The target was a bacterial DNA mismatch endonuclease (patch repair protein).

Target sequence: MEPLETTPAVRARMSKQSSRDTQVELALRRALYAAGLRYRVHRRPVRGVRREADIVFVSARVAVFVDGCFWHGCPEHATWPKRNAEFWRTKIEGNRSRDLDTDTRLAEAGWLAVRVWEHESAEAAAERVRAVVELRRAAH

Starting nanobody, numbered sequentially along the chain: EVQLVESGGGQVETGGSLRLSCQASGSTGIPLLMAWFRQRPGKEREFVATINYAGNDITYGSSVKGRFTISRDNAKSTVYLQMNSLKPEDTAVYYCYAHTSRSESWGQGTQVTVSS

Modelled complex:
């Protein structure tokens, strides 16, 4: 019995989305640092929530996730392969549900999840993150 | 993007009370952080109060602390601002603010007028 076939395009997408320190993540981190912000990377902000955030602002309790457009169902780029379309729709919808669950559980623990699409410019994303961090710091 | 609709503004005498409400709606996210801002005549928009999703991390602007109370009802996606001991200097347009995980939103504002 031969293994289930996957296309080269599907394999390429899968390999790209699993890496830490993607180009987008690094560009975002550089922009945040240049704006005078300091943070930790690749950290679970809440012990009871089994999700690692890409960037963590401990004092402001902000956890930043950099989301791939394919895997997380970006409204602008949310397409899935025509081959096995129902399988991919179910998979991506499951990821979106898990993202919402993570955001809610972090919020219940006093953290704010901030999600950045991989297609967003690092400068625009950094400004959005900075504004929220500063609001949370002023509130504390 | 979440849509925010304020209500409860109006006129009240000095020393009176008002309760503002802001209901969040829309398809794209949960309003995790909610807040109130205000813009007094001739002044810049200023922070009034913020509340986290759990309702256990609340902060007030110094000019309203002790007189205003923020609360939220997550089942209704609604944030409230109870304003007691109102003064003429509390006259402003009050704006609701929310941040989902992906975006921020502002309400259109509701006018509060406190007469002498």
């Amino acid at each position: 019995m031969e293994p289930l076939e996957t296309t080269p395009a599907v394999r390429a997408r899968m390999s790209k989305q699993s890496s830490r320190d993607t180009q987008v993540e690094l560009a975002l981190r550089r922009a945040l640092y240049a704006a005078g912000l300091r943070y930790r990377v690749h950290r679970r902000p809440v012990r009871g929530v089994r999700r690692e955030a890409d960037i963590v602002f401990v004092s402001a309790r902000v956890a930043v996730f950099v989301d791939g457009c394919f895997w997380h169902g970006c409204p602008e780029h949310a397409t899935w392969p025509k081959r096995n379309a129902e399988f991919w729709r179910t998979k991506i919808e499951g990821n979106r549900s898990r993202d919402l669950d993570t955001d809610t559980r972090l919020a219940e623990a006093g953290w704010l999840a901030v999600r950045v699409w991989e297609h967003e410019s690092a400068e625009a994303a950094a400004e959005r993150v900075r504004a929220v961090v500063e609001l949370r710091r002023a509130a504390h | 993007e979440v849509q925010l609709v304020e209500s409860g503004g109006g006129q009240v005498e000095t020393g009176g009370s008002l309760r503002l409400s802001c209901q969040a709606s829309g398809s794209t996210g949960i309003p995790l952080l909610m807040a109130w801002f205000r813009q007094r005549p001739g002044k810049e928009r200023e922070f009034v109060a913020t509340i986290n999703y759990a309702g256990n991390d609340i902060t007030y602007g110094s000019s309203v602390k002790g007189r205003f109370t923020i609360s939220r009802d997550n089942a209704k996606s609604t944030v409230y601002l109870q304003m007691n001991s109102l003064k003429p200097e509390d006259t402003a347009v009050y704006y609701c603010y929310a941040h989902t995980s992906r975006s921020e939103s502002w309400g259109q504002g509701t006018q509060v007028t406190v007469s002498s």

Every structure and binding outcome below was computed, and none was tested experimentally.

## Design 1

The swap G29->F in the binder's CDR1 was predicted to strengthen binding, and this design became the incumbent, the basis for further swaps. Neither residue made steady contact with the target, suggesting an indirect effect, perhaps on loop shape. Binder L32 gained contact with target D103, and binder N52 and N56 formed hydrogen bonds to the target backbone at A107 and E108, although binder L33 and T59 lost contacts.

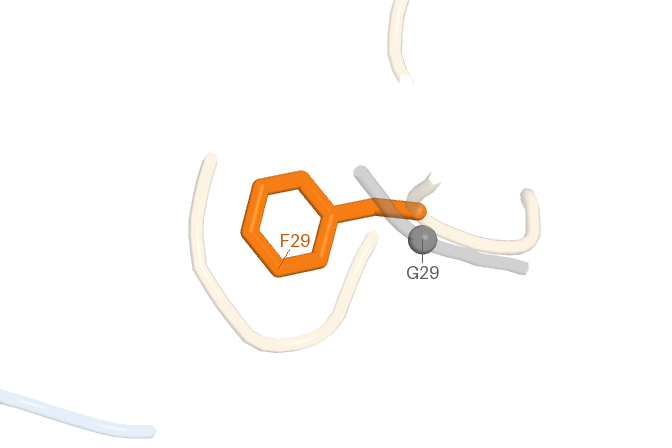
G29->F, with the old side chain in gray and the new in orange; target residues, blue in close-ups, are too distant to appear here. In every panel, a dashed line is a polar contact in that particular model; the description keeps to bonds found in a majority of the models.

## Design 2

With S101->Q in CDR3, the binder was less likely to bind, by the model. Glutamine kept serine's hydrogen bonds to target D103 and the R115 backbone, but leaned against L100 and D103 instead of A113 and R115. The longer side chain may have fitted poorly beside this target strand.

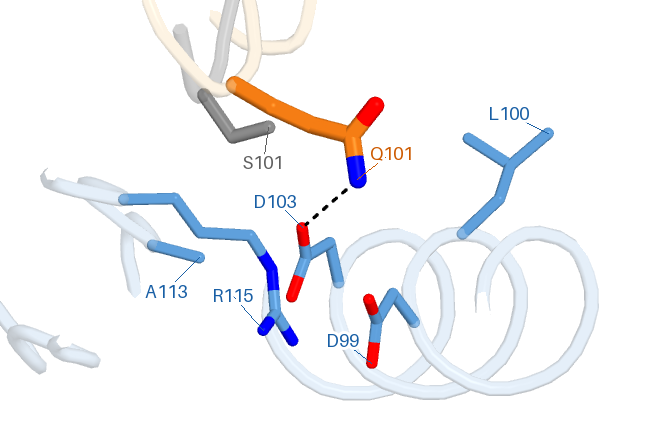
S101->Q with target L100, D103, A113 and R115.

## Design 3

E104->D in CDR3 left predicted binding about the same, and the incumbent stayed. Glutamate had rested against target R128 and V132 and formed a salt bridge with R128, whereas the shorter aspartate only grazed them. That salt bridge thus appeared dispensable, at least with a small acidic replacement.

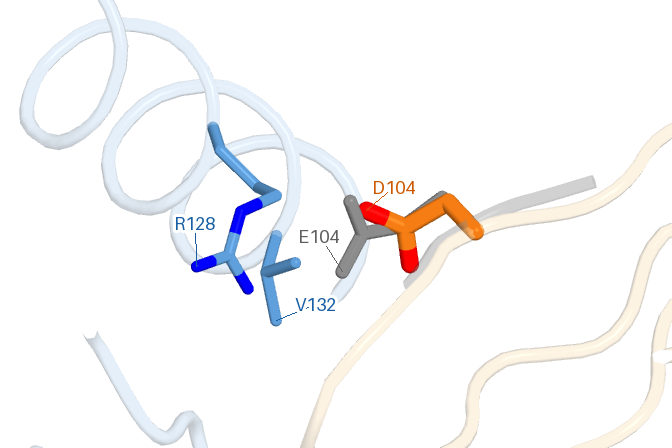
E104->D with target R128 and V132.

## Design 4

Together, S101->Q and R102->Y were predicted to weaken binding greatly. Binder Q101 again lost serine's packing against target A113 and R115. Y102 replaced arginine's salt bridge to target D67 with a hydrogen bond, and binder E104 lost its salt bridge to target R128. Glutamine had been unfavorable alone, but this pair could not show what tyrosine would do by itself.

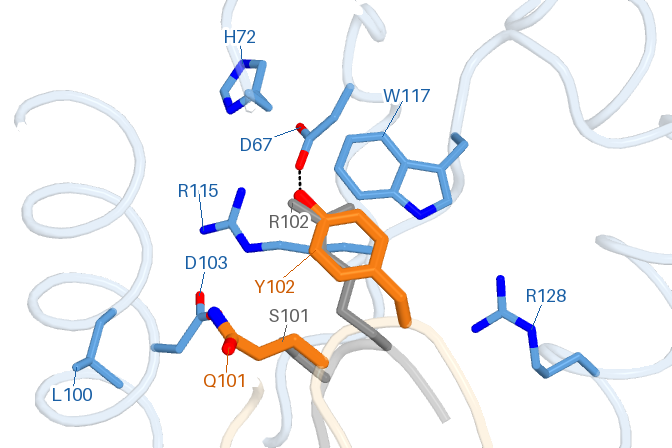
S101->Q and R102->Y with target D67, D103, R115, W117 and R128.

## Design 5

S101->W made the nanobody much less likely to bind, by the model. No reliable bound arrangement emerged, so new contacts could not be read. Tryptophan was plausibly too large for the space serine occupied among target D103, A113 and R115.

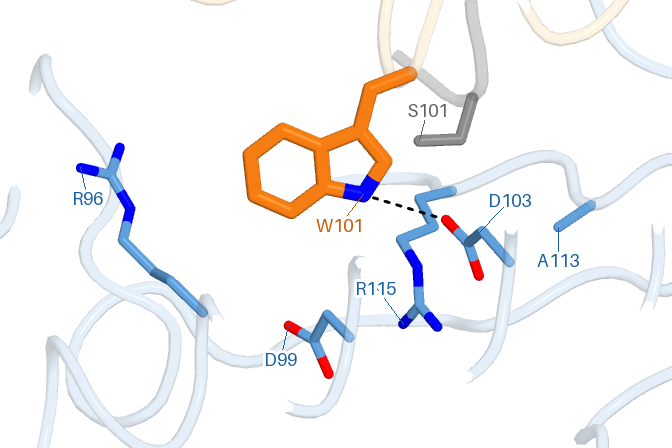
S101->W with target D103, A113 and R115.

## Design 6

The CDR1 swap L33->E was predicted to weaken binding sharply. Leucine had lain against target L112, and with glutamate the model could not place the binder with confidence. Putting a charge against this hydrophobic surface was probably costly.

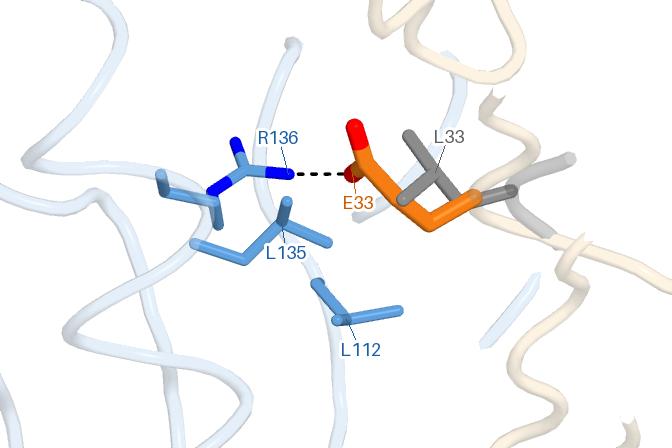
L33->E with target L112, L135 and R136.

## Design 7

A large weakening of binding was predicted for E104->W. Tryptophan held no steady target contact, giving up glutamate's interactions with R128 and V132, and binder H99 lost its hydrogen bond to the target A113 backbone. Since aspartate had been tolerated, bulk or loss of charge was a likelier cause than the missing salt bridge alone.

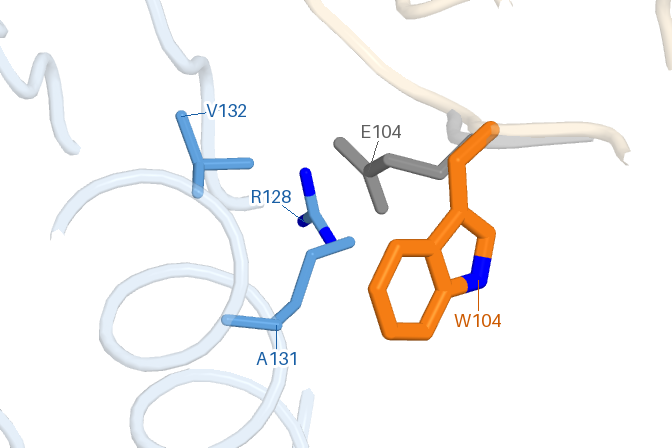
E104->W with target R128, A131 and V132.

## Design 8

On its own, R102->Y made the nanobody more likely to bind, by the model, and was carried forward. Arginine had formed a salt bridge with target D67 but sat close to the likewise positive R115. Tyrosine hydrogen-bonded to D67 and kept the packing against D67, R115 and W117, probably relieving charge repulsion while still filling the site. The result in design 4 therefore seemed to stem from Q101 or from the combination.

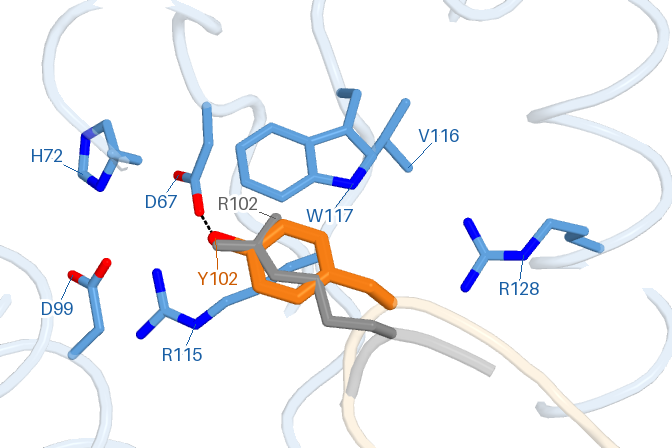
R102->Y with target D67, R115, W117 and R128.

## Design 9

Predicted binding was essentially unchanged by F29->L, so the incumbent kept phenylalanine. Neither side chain engaged the target steadily. Whatever had been gained by replacing glycine here apparently did not require an aromatic ring.

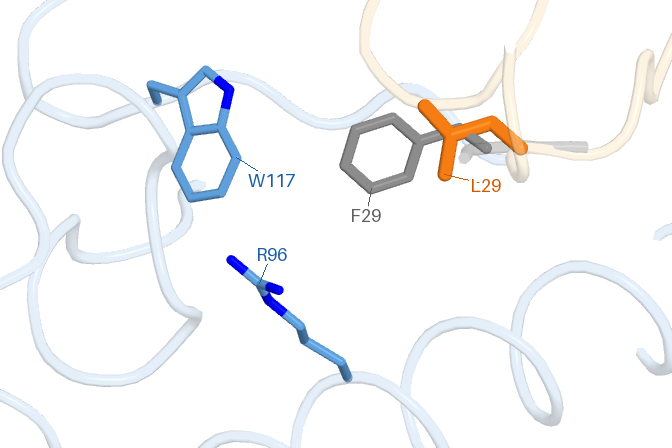
F29->L with target R96 and W117.

## Design 10

T50->Y in CDR2 was predicted to weaken binding. Threonine had only brushed target L135 and A139, while tyrosine pressed against both. The added contact did not explain the outcome, though the ring may have crowded this helix.

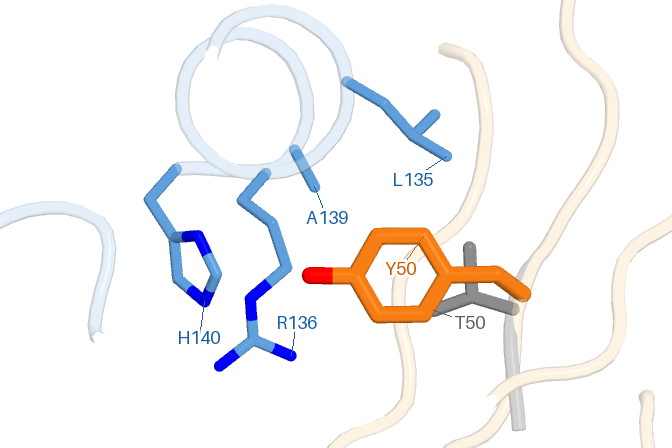
T50->Y with target L135, R136 and A139.

## Design 11

The design combining L32->K in CDR1 with Y97->N in CDR3 was far less likely to bind, by the model. Leucine had contacted target D103 and tyrosine had covered target L135, but the new complex was too uncertain to interpret. Both swaps replaced hydrophobic surface with polar groups, and their effects could not be separated.

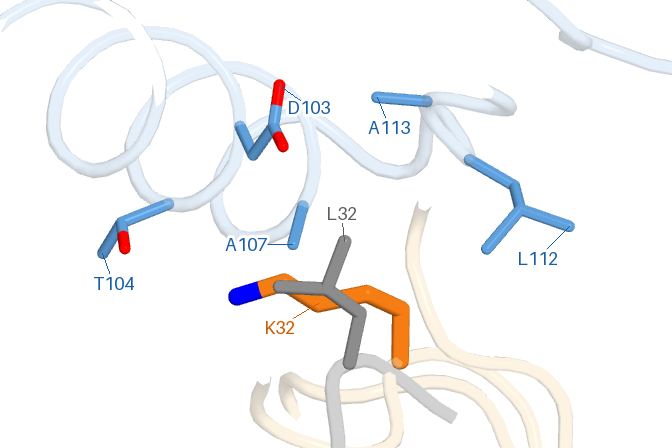
L32->K with target D103, T104, A107, L112 and A113.

## Design 12

Pairing L33->I with T59->W in CDR2 was predicted to weaken binding substantially. Isoleucine still met target L112, and tryptophan added packing and a hydrogen bond at target A138 to threonine's contact with A139. However, binder H99 lost its contact with target L112 and its bond to the A113 backbone, and framework F47 lost target A139. Either swap might have shifted the binder.

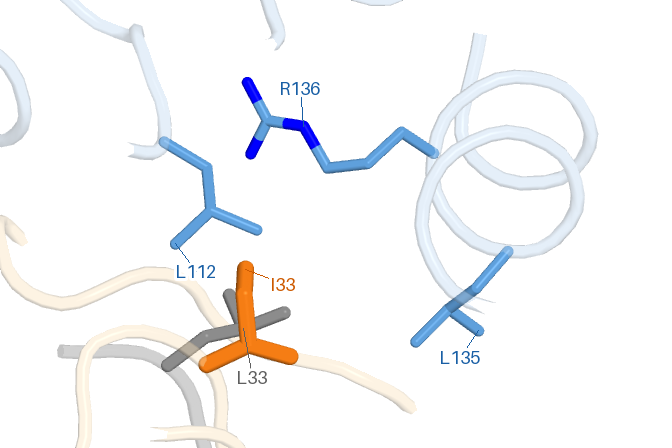
L33->I with target L112, L135 and R136.

## Design 13

T59->A had no clear effect on predicted binding and was not retained. Alanine touched target A139 as threonine had, suggesting that the hydroxyl contributed little.

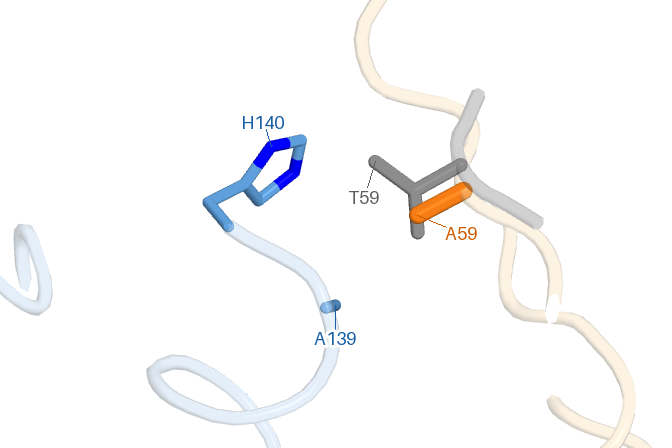
T59->A with target A139 and H140.

## Design 14

The swaps T59->G and S101->P were together predicted to strengthen binding, and both entered the incumbent. Glycine nearly lost touch with target A139. Proline gave up serine's hydrogen bonds to target D103 and R128 but preserved the packing and backbone hydrogen bond with R115. Binder L32, L33 and F47 gained contacts with target A113, L135 and A138, respectively. Proline may have stiffened CDR3 in a suitable shape, but neither swap was tested alone.

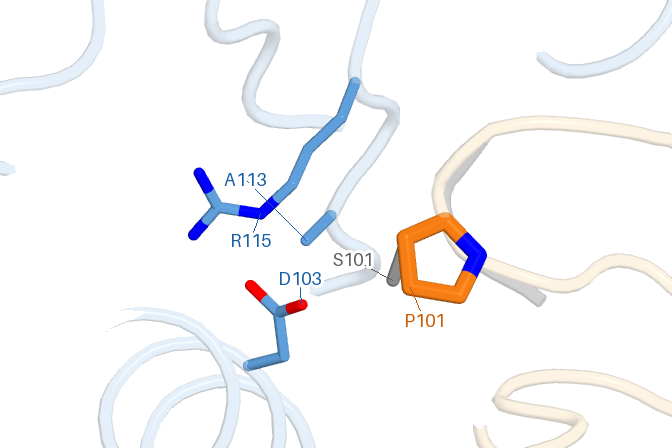
S101->P with target D103, A113 and R115.

## Design 15

With P101->R and E104->V, binding became much less likely, by the model. Arginine kept the backbone bond to target R115 but packed against L100 instead, and binder I30 lost its own contact with L100. Valine could not form the salt bridge to target R128 and scarcely reached V132. Both swaps made CDR3 more positive near target arginines, a possible cause, though neither was isolated.

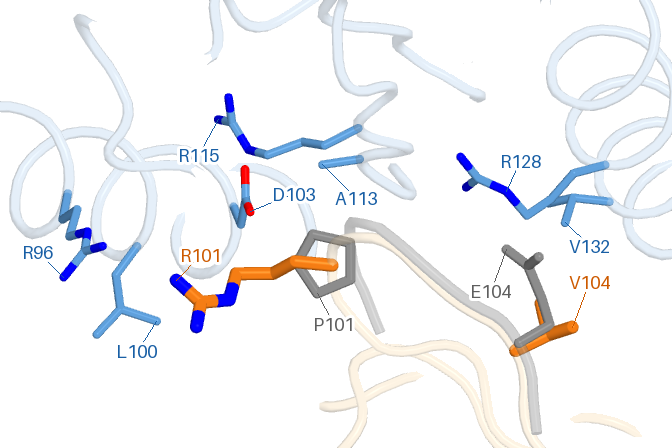
P101->R and E104->V with target L100, R115, R128 and V132.

## Design 16

L32->I was predicted to weaken binding severely. Leucine had rested against target D103 and A113, whereas isoleucine met L112 instead, and binder Y53 lost contact with target T104. Because these side chains are isomers, shape probably mattered here beyond hydrophobicity.

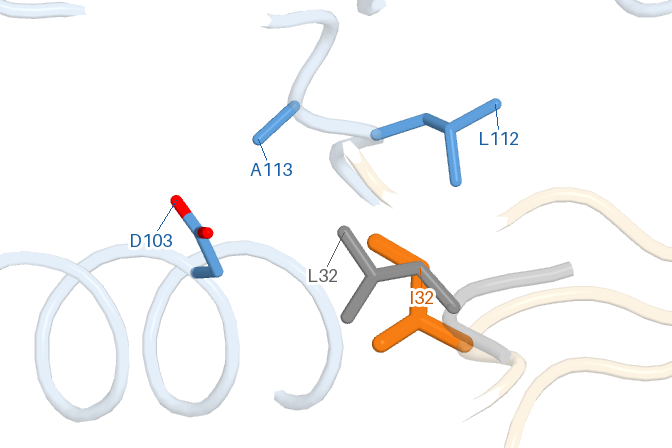
L32->I with target D103, L112 and A113.

## Design 17

After Y97->I, the nanobody was less likely to bind, by the model. Isoleucine did not maintain tyrosine's contact with target L135, and nearby binder H99 lost its packing against target L112 and V114 and its bond to the A113 backbone. The aromatic ring may have both reached the target helix and supported H99.

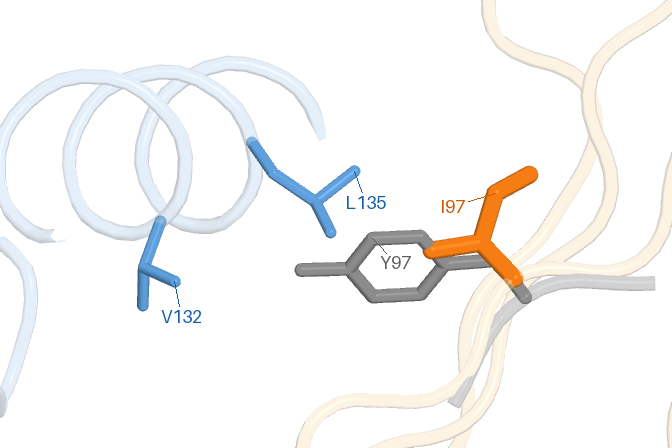
Y97->I with target V132 and L135.

## Final design

The best overall was design 14, carrying G29->F, T59->G, S101->P and R102->Y. By the model, it was far more likely to bind than the starting nanobody, and its interface was confidently predicted.

Final sequence: EVQLVESGGGQVETGGSLRLSCQASGSTFIPLLMAWFRQRPGKEREFVATINYAGNDIGYGSSVKGRFTISRDNAKSTVYLQMNSLKPEDTAVYYCYAHTPYSESWGQGTQVTVSS

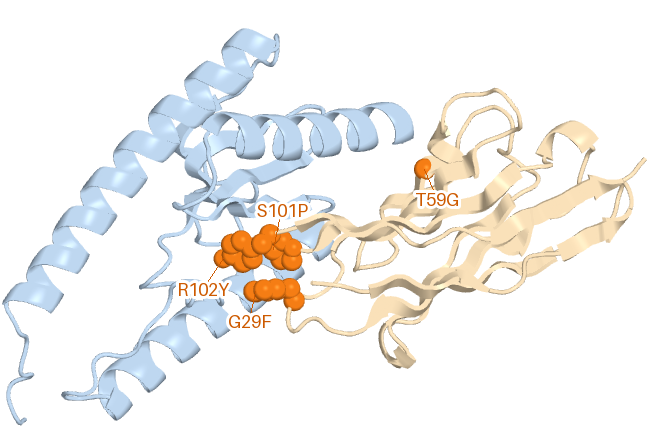
The final complex, with the target in pale blue, the binder in pale orange and side chains differing from the start as orange spheres.

The predictions favored a binder that followed the target's L112–W117 strand and covered the neighboring helices. In CDR3, H99 and position 101 hydrogen-bonded to that strand's backbone. Position 101 suited a compact residue, serine or proline (the latter tested alongside G59), and 102 suited tyrosine over arginine beside target D67, R115 and W117. Position 104 did best with either acidic residue near target R128.

The hydrophobic surface around target L112, A113 and L135 was best served by leucines at binder 32 and 33 and tyrosine at 97, joined by framework F37 and F47. In CDR2, N52 and N56 bonded to the target backbone and D57 paired with target R136, though these were never varied. Small residues sufficed at binder 50 and 59, and phenylalanine or leucine served at 29 without steady target contact.

The predictions argued against long or bulky side chains at binder 101, large aromatics at 50 and 104, a negative charge at 33, and isoleucine at 32 or 97.